Researcher: The starting design is a 115-residue nanobody against the 15 kDa lipoprotein of Treponema.

Nanobody: QLQLVESGGGLVQAGGSMRLSCAASRNVGSYVVGWHRQAPGKQRELVAKIYATSTSYADSVKGRFTISRDNTKNTVYLQMNSLKVEDTAVYYCAAFNFGKETVYWGQGTQVTVSS

Target: MVKRGRFALCLAVLLGACSFSSIPNGTYRATYQDFDENGWKDFLEVTFDGGKMVQVVYDYQHKEGRFKSQDADYHRVMYASSGIGPEKAFRELADALLEKGNPEMVDVVTGATVSSQSFRRLGRALLQSARRGEKEAIISR

Predicted starting complex, target first:
């Protein structure tokens, strides 16, 4: 039997059912240990307040410091091939997570399949670390 | 449908300080947020912008103004120090896409610097 109130209902098959109410306030980050072959790695930041997600940021950062969502050349190439640019695709993923509260419920953004899959992977890692009170999750490719 | 509300404007003596706030109705972290200003008879100009860990400033305010954010409040701040009469303007908060004009504007807040 689980306590009522701010706790999620814990089922008899308890695989972390009470996790959201136990996440301390603050900003949590997930990213990869290594850059990809083009010098990019994506990151997910989620801010929790009172057990709820209140801000989400998803983007790639180059080893030189620039962000993919702000890269004019990347936008031009991606938009021409996929009909969507990185800024819009990454914003849609972030907004969906904020709305749904569960990275597994975030659908693939059409034209950004690789980023959508990586987003969900980072979301899982972020939540696992956040339930342990760990502010940063760094995962391998 | 991102809504932005500015606050913190008013009258201040030259040399003084003032902090402006831009409260967003939802996830502002996905946008580049900028402070713009428009003095009477002048074109609106970008003063400062922030995205993630990246900030930039107009030359006229470097070293005097600082843009920052509080993620838990979906709020962006402009700290204005060493204010000059020429800083007198209506200050607007804007959230915008990559390389483009502002997608969302606030209503503006007046800053008046008296000598």
């Amino acid at each position: 039997m689980v306590k009522r109130g701010r706790f999620a209902l814990c089922l008899a098959v308890l695989l972390g059912a009470c996790s959201f109410s136990s996440i301390p306030n603050g900003t949590y980050r997930a990213t990869y240990q290594d850059f990809d072959e083009n010098g990019w790695k994506d990151f997910l930041e989620v801010t929790f307040d009172g057990g709820k997600m209140v801000q989400v940021v998803y983007d790639y950062q180059h080893k030189e410091g620039r962000f993919k969502s702000q890269d004019a050349d990347y936008h031009r190439v991606m938009y021409a091939s996929s009909g969507i640019g990185p800024e819009k695709a990454f914003r849609e993923l972030a907004d969906a997570l904020l709305e749904k509260g569960n990275p597994e419920m975030v659908d693939v953004v059409t034209g950004a399949t690789v980023s959508s899959q990586s987003f969900r992977r980072l979301g899982r890692a972020l939540l696992q670390s956040a339930r342990r009170g760990e502010k940063e999750a760094i995962i391998s490719r | 449908q991102l809504q932005l509300v500015e606050s913190g404007g008013g009258l201040v003596q030259a040399g003084g300080s003032m902090r402006l706030s831009c409260a967003a109705s939802r996830n502002v972290g996905s946008y580049v947020v900028g402070w713009h200003r428009q003095a009477p008879g002048k074109q609106r100009e970008l003063v400062a912008k922030i995205y993630a860990t990246s900030t930039s400033y107009a030359d006229s305010v470097k070293g005097r103004f600082t843009i920052s954010r509080d993620n838990t409040k979906n709020t962006v701040y402009l700290q204005m120090n060493s204010l000059k009469v020429e800083d007198t303007a209506v200050y607007y908060c804007a959230a915008f896409n990559f390389g483009k004009e502002t997608v969302y504007w606030g209503q503006g807040t007046q800053v008046t610097v008296s000598s």

How does it sit on the target?

Modeller: It has no reliably predicted placement. Every structure and binding effect here is computed, and none is measured. Residues are numbered sequentially along each chain, not by an antibody scheme.

Researcher: The first round is Y31W/S56A/N97S. Keep or toss, going by predicted binding?

Modeller: Keep; predicted binding improves greatly, and this becomes the working design. A definite pose emerges, with W31 in CDR1 against target R91, plausibly because a broad indole ring suits arginine's flat, charged end. S97 in CDR3 grazes target E87 and R91, while A56 in CDR2 makes no lasting contact. The mutations arrive together, so none earns the credit alone.

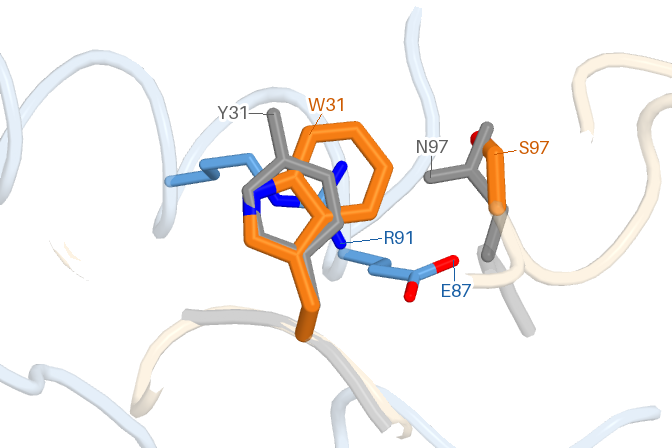
N97S and Y31W beside target E87 and R91, with old side chains gray, new ones orange and target residues blue. Each close-up shows one of several predicted models, with close polar atoms joined by dashes; the text goes by what most predictions agree on, which may be fewer bonds.

Researcher: How does predicted affinity change with N27Q/S97A?

Modeller: It falls sharply. N27 in CDR1 hydrogen-bonds to target D95 and the V56 backbone, and rests against L98. The longer glutamine lies against target Q55 and L98 without those bonds, suggesting that the amide's reach matters. Binder A97 also loses serine's light contacts.

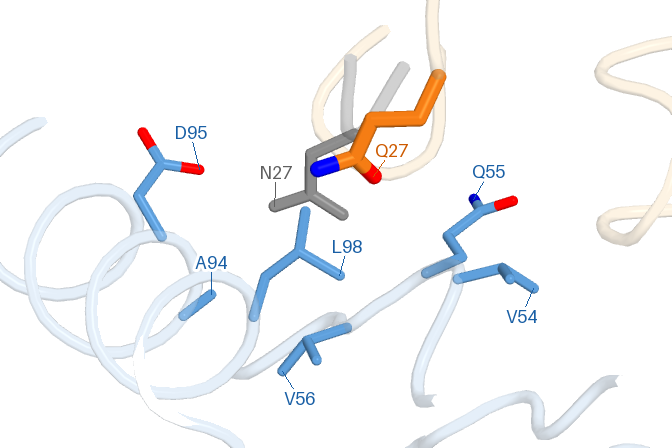
N27Q with target V54, Q55, V56, A94, D95 and L98.

Researcher: Is the N27S/S30Y variant predicted to bind more tightly than the working design?

Modeller: No, less tightly. Binder S27 bonds to target Q55 in place of asparagine's partners. Nearby in CDR1, S30 hydrogen-bonds to the target's V56 backbone and, through its own backbone, to R91; tyrosine keeps only the packing against R91. Binder W31 also comes off that arginine.

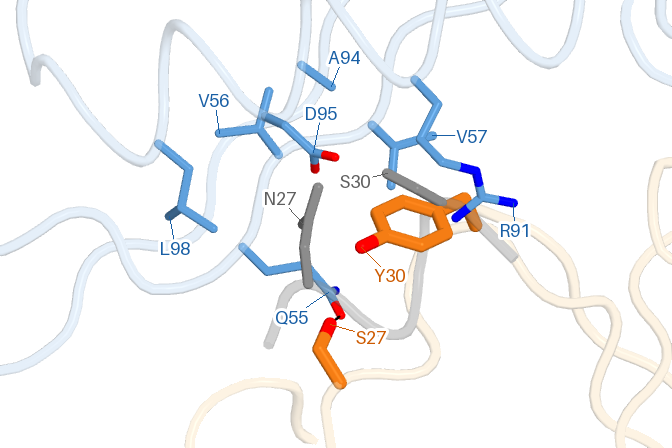
S30Y and N27S with target Q55, V56, R91, D95 and L98.

Researcher: Could W31D/Y51E/S97R cost the binder some of its modelled grip?

Modeller: Yes, the modelled grip loosens greatly, and no dependable pose remains. Y51 in CDR2 ordinarily hydrogen-bonds to target D59 and S69 and lies against F67 and Q70. Glutamate there may be repelled by D59. Meanwhile, binder D31 has no ring to cover target R91, and R97 brings a like charge near that arginine.

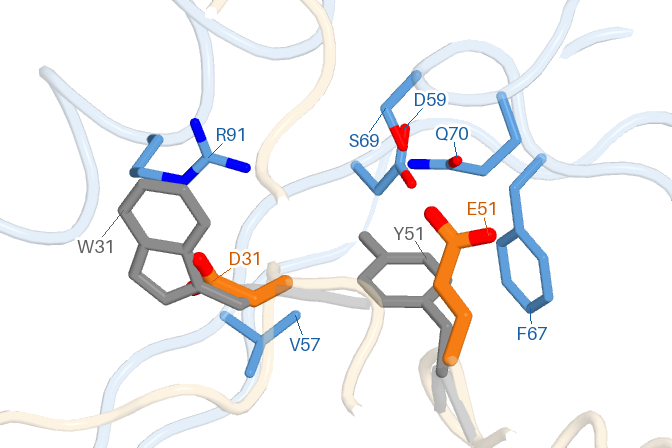
Y51E and W31D laid onto the earlier design's pose, with target D59, F67, S69, Q70 and R91.

Researcher: Would one expect N27I/S54G/S97W to bind less well than the working design?

Modeller: Yes, much weaker binding is expected, with no clear placement. Isoleucine cannot make the side-chain hydrogen bonds of binder N27. S54 in CDR2 only brushes target F67, so glycine has little contact to lose, while tryptophan may be too bulky where binder S97 approaches target E87 and R91.

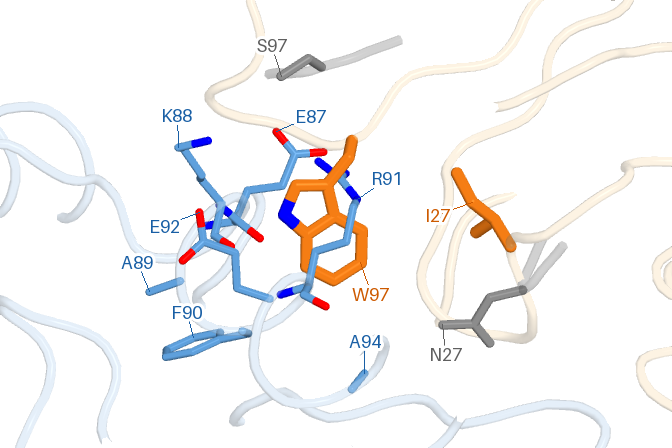
N27I and S97W laid onto the earlier design's pose, with target E87, K88, F90, R91 and A94.

Researcher: G29M/V32N: keep or toss, on the predictions?

Modeller: Toss; predicted binding worsens greatly, and the pose becomes uncertain. In CDR1, G29 bonds through its backbone to target Q55, and V32 lightly touches target Q70. Glycine permits backbone shapes that methionine disfavors, and valine may support the loop, so a distorted CDR1 is one possible cause.

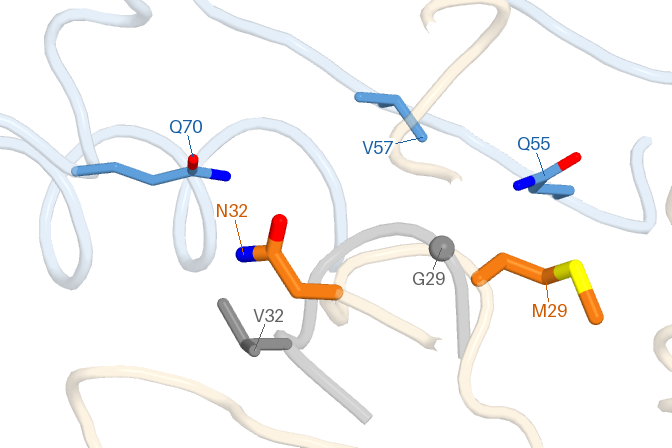
G29M and V32N with target Q55, V57 and Q70.

Researcher: Describe the change in predicted affinity from V32G/S54R.

Modeller: It drops steeply, and the nanobody sits differently. Binder R54 trades serine's faint contact with target F67 for packing on V57 and a bond to the V56 backbone. Binder G32 grazes target F67, where valine grazed Q70. In the working design CDR1 holds that V56 backbone, so the new bond seems to belong to a competing, poorer arrangement.

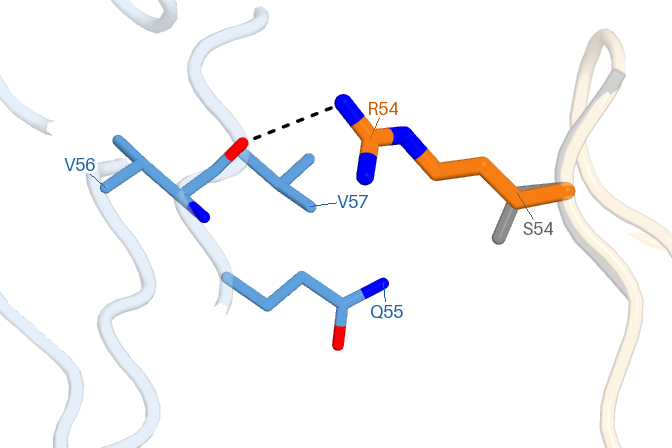
S54R with target Q55, V56 and V57, the old binder laid onto the new pose.

Researcher: Does V28L/G29N/F98Y bind more tightly than the working design in the predictions?

Modeller: No, far less tightly, and without a trustworthy pose. F98 in CDR3 normally rests on target A72 and H75, its backbone bonded to E87, and tyrosine adds a hydroxyl to accommodate. Binder V28 and G29, both beside target Q55, grow larger too. Either loop could be responsible.

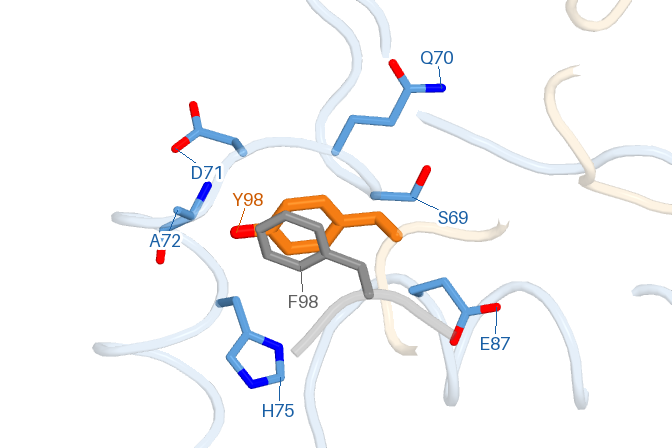
F98Y with target Q70, A72, H75 and E87.

Researcher: Could N27D/F98L weaken the predicted grip?

Modeller: Yes, it loosens severely, leaving no convincing placement. Aspartate resembles binder N27 in shape, but it lacks the amide's hydrogen-bond donor and would put a negative charge beside target D95. Leucine also removes the binder's ring from target A72 and H75. Both are plausible costs.

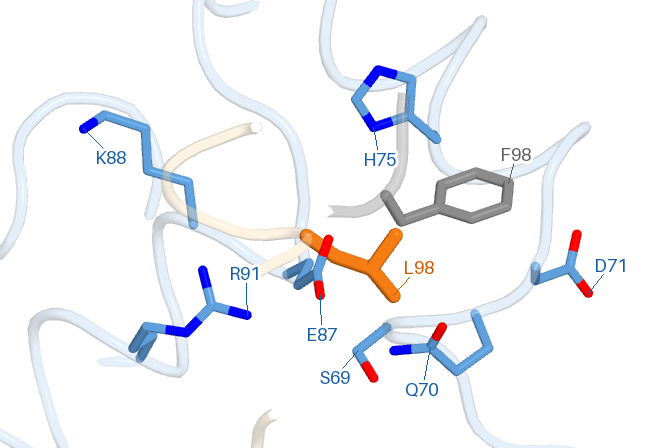
F98L laid onto the earlier design's pose, with target Q70, D71, H75, E87 and R91.

Researcher: Would you anticipate weaker binding from N27L/S54T?

Modeller: Yes, weaker binding is anticipated. Binder L27 merely skims target V54 and Q55, with asparagine's bonds gone. T54 packs more fully on target F67 than serine does, but the pose shifts, and target R91 loses both its bond to binder S30 and its packing with W31. The gain in CDR2 apparently cannot cover the losses in CDR1.

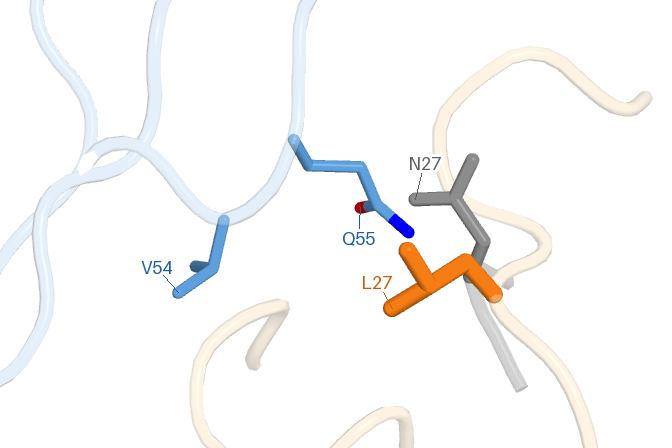
N27L with target V54 and Q55, the old binder laid onto the new pose.

Researcher: Keep or toss N27S/V28D/F98H, for computed binding?

Modeller: Toss; computed binding is far worse. Binder S27 again settles for target Q55, and D28, like valine, makes only glancing contact. H98 lies on target Q70 and A72 but lacks phenylalanine's H75 contact and backbone bond to E87. The pose shifts, and binder G29, S30 and W31 lose contacts, which suggests that both loops are unseated.

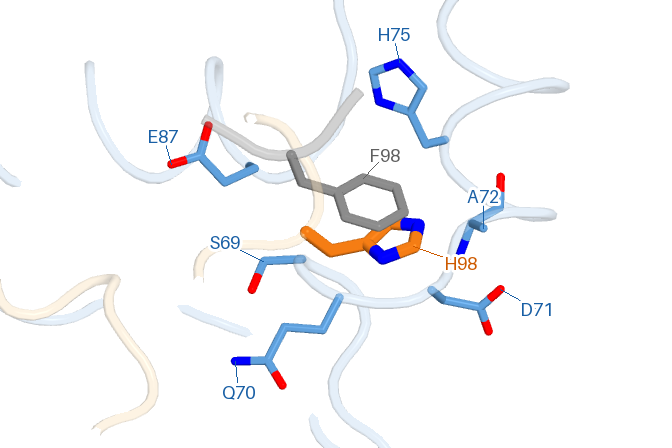
F98H with target Q70, A72, H75 and E87.

Researcher: What happens to predicted affinity with T53L/F98V?

Modeller: It falls a long way. In CDR2, T53 hardly reaches target F67, whereas L53 packs against target E45 and bonds to it through the backbone. But binder V98 rests only on target Q70, without the E87 bond, and in the shifted pose binder N27 leaves target V56, D95 and L98. A local gain can come with losses in a loop that has no mutation.

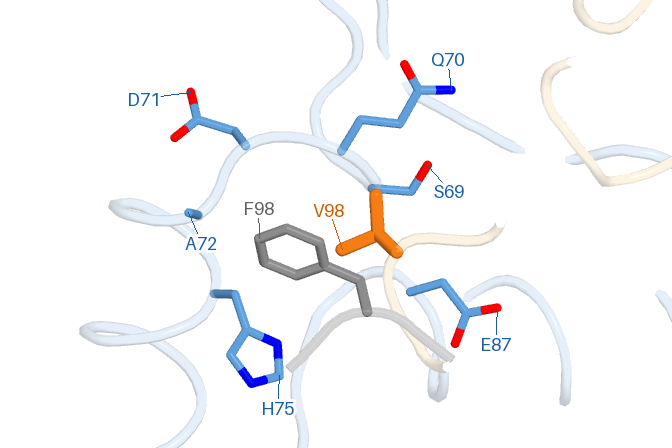
F98V with target Q70, A72, H75 and E87.

Researcher: Is N27L/S97G modelled to bind more tightly than the working design?

Modeller: No, much less tightly. Binder L27 only brushes target V54, Q55 and L98, so a hydrophobic side chain seems a poor substitute for asparagine's hydrogen bonding. G97 gives up serine's slight touch on target E87 and R91, and binder Y51 loses its bond to target S69.

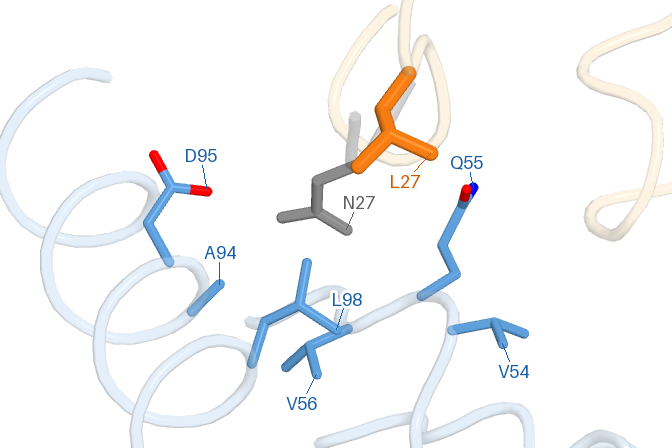
N27L with target V54, Q55, V56, A94, D95 and L98.

Researcher: Could A52Y/G99S cost the binder some predicted grip?

Modeller: No, the predicted grip tightens, and this becomes the working design. In CDR2, A52 reaches only target F67. Tyrosine spreads over target F43, E45, V57 and F67 and hydrogen-bonds to R29 and E45; a ring with a polar tip seems well suited to this hydrophobic patch with charged neighbors. In CDR3, G99 grazes target H75, whereas S99 makes a backbone bond to E87. Either mutation may contribute. Elsewhere, binder framework R69 gains a bond to target Q55, while binder G29 and N74 lose theirs to target Q55 and V54, respectively.

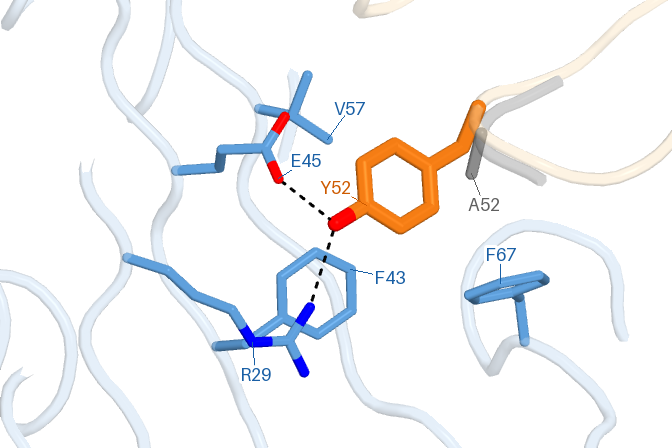
A52Y with target R29, F43, E45, V57 and F67.

Researcher: Would one expect S30Y/F98Y to bind less well than this new working design?

Modeller: Yes, weaker binding is expected. Binder Y30 lies on target R91 and A94 but again lacks serine's backbone bond to R91. Y98 retains the contacts with target Q70 and E87 while losing those that phenylalanine now makes with D71 and A72. Binder N27 also loses its bond to target D95, perhaps because the added bulk nudges CDR1.

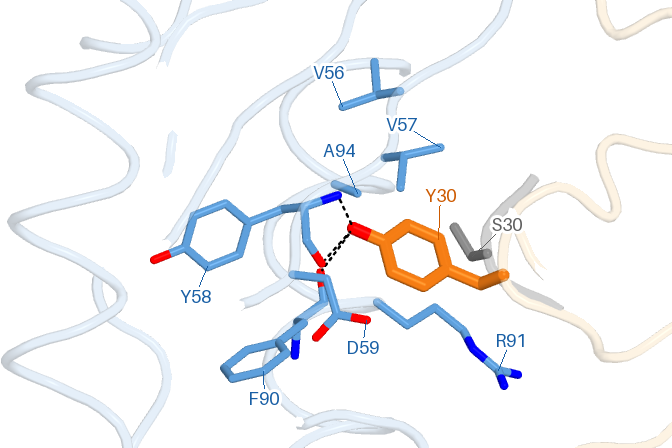
S30Y with target V56, V57, Y58, D59, F90, R91 and A94.

Researcher: Y51D/Y52F/S54D: do the predictions say keep or toss?

Modeller: Toss; predicted binding worsens. The nanobody takes a different pose, with none of these CDR2 residues in stable contact. The mutations remove the tyrosine hydroxyls from positions bonded to target D59, S69, R29 and E45. They also add negative charge facing a surface that includes D59 and E45, which may drive the loop away.

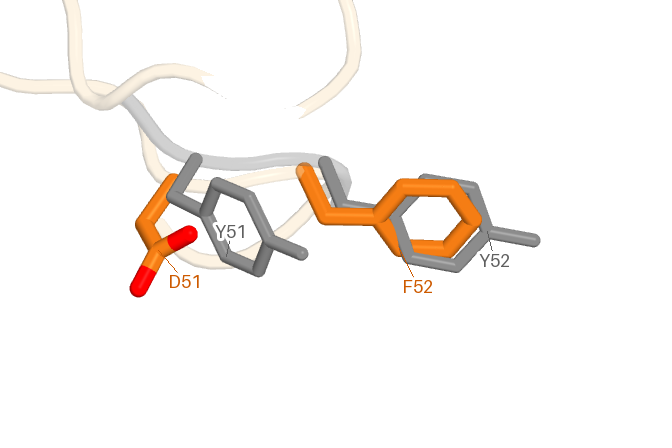
Y52F and Y51D, the old binder laid onto the new pose, with no target residue close enough to draw.

Researcher: Describe what Y51K/F98L does to predicted affinity.

Modeller: It falls, and the pose changes. Lysine might seem a partner for target D59, yet binder K51 holds no steady contact where tyrosine supplies both bonds and packing. Binder L98 leaves the patch around target Q70 and E87 and just skims S82 and G111. Complementary charge apparently does not make up for losing these rings.

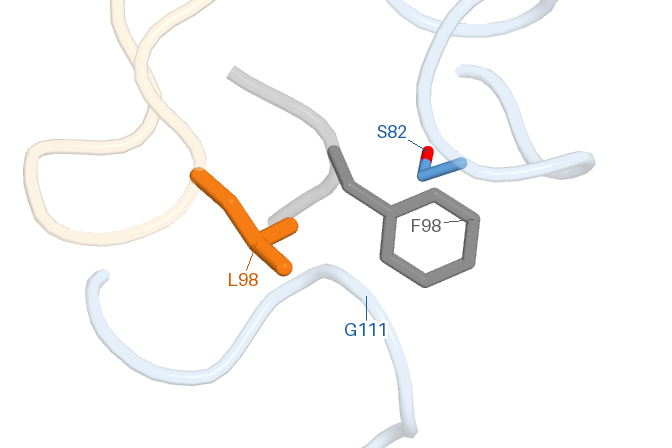
F98L with target S82 and G111, the old binder laid onto the new pose.

Researcher: Is F96E/K100G predicted to bind more tightly than the working design?

Modeller: Yes, more tightly, and both CDR3 mutations are carried forward. Binder F96 grazes target E87 and R91, E96 grazes only E87, and neither K100 nor G100 has a lasting contact. Elsewhere, binder N27 and T72 gain packing on target Q55 and T47, respectively, while Y52 comes off target V57. These contacts do not clearly explain the gain.

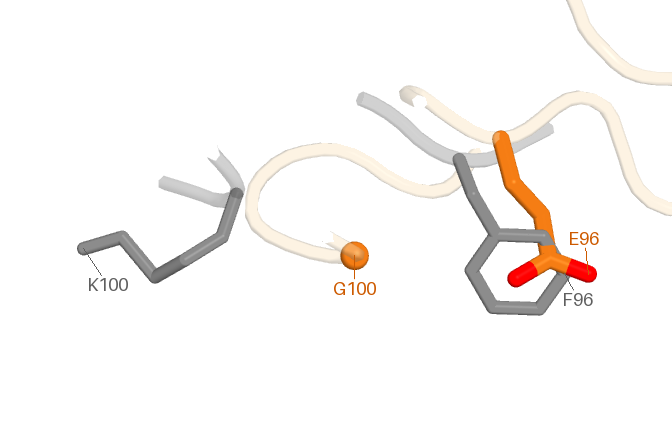
F96E and K100G, with no target residue close enough to draw.

Researcher: Which design comes out best overall?

Modeller: The one carrying Y31W/A52Y/S56A/F96E/N97S/G99S/K100G. Its predicted binding is far better than the starting design's, and its interface is modelled with confidence.

Its sequence: QLQLVESGGGLVQAGGSMRLSCAASRNVGSWVVGWHRQAPGKQRELVAKIYYTSTAYADSVKGRFTISRDNTKNTVYLQMNSLKVEDTAVYYCAAESFSGETVYWGQGTQVTVSS

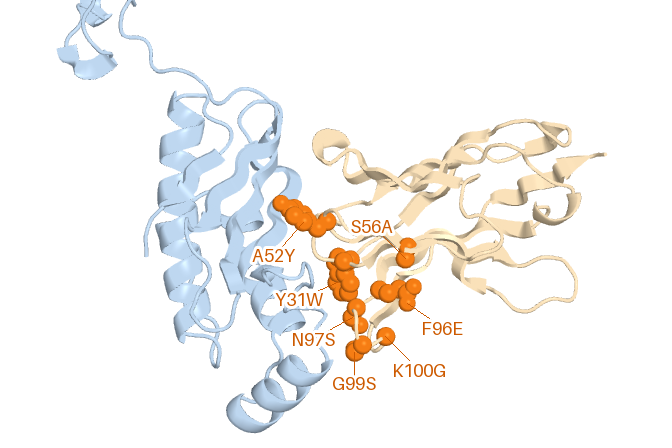
The whole final complex, target pale blue and binder pale orange, with side chains that differ from the start as orange spheres.

Researcher: So what does this target want from a binder?

Modeller: The predictions favor compact polar residues alongside well-placed aromatic rings. In CDR1, that means asparagine at 27 to bond with target D95 and the V56 backbone, and a small serine at 30 with tryptophan at 31 against target R91. In CDR2, they favor tyrosines at 51 and 52, which together cover target F43, F67 and Q70 and bond to D59, R29 and E45. In CDR3, they favor phenylalanine at 98, resting on target Q70 with its backbone bonded to E87.

The binder's framework takes part too, though these positions are never varied. R69 forms a salt bridge with target E45, N71 and T72 lie against target T47, and N74 bonds to target Q55 and the V54 backbone.

The predictions disfavor replacing binder N27, S97 or F98, enlarging G29 or S30, and putting either charge at 51. Those lessons are inferred from combined mutations, so the cost of each alone is uncertain. Above all, the predictions favor adding contacts while all three loops stay seated, since new contacts that come with a displaced pose consistently fare worse.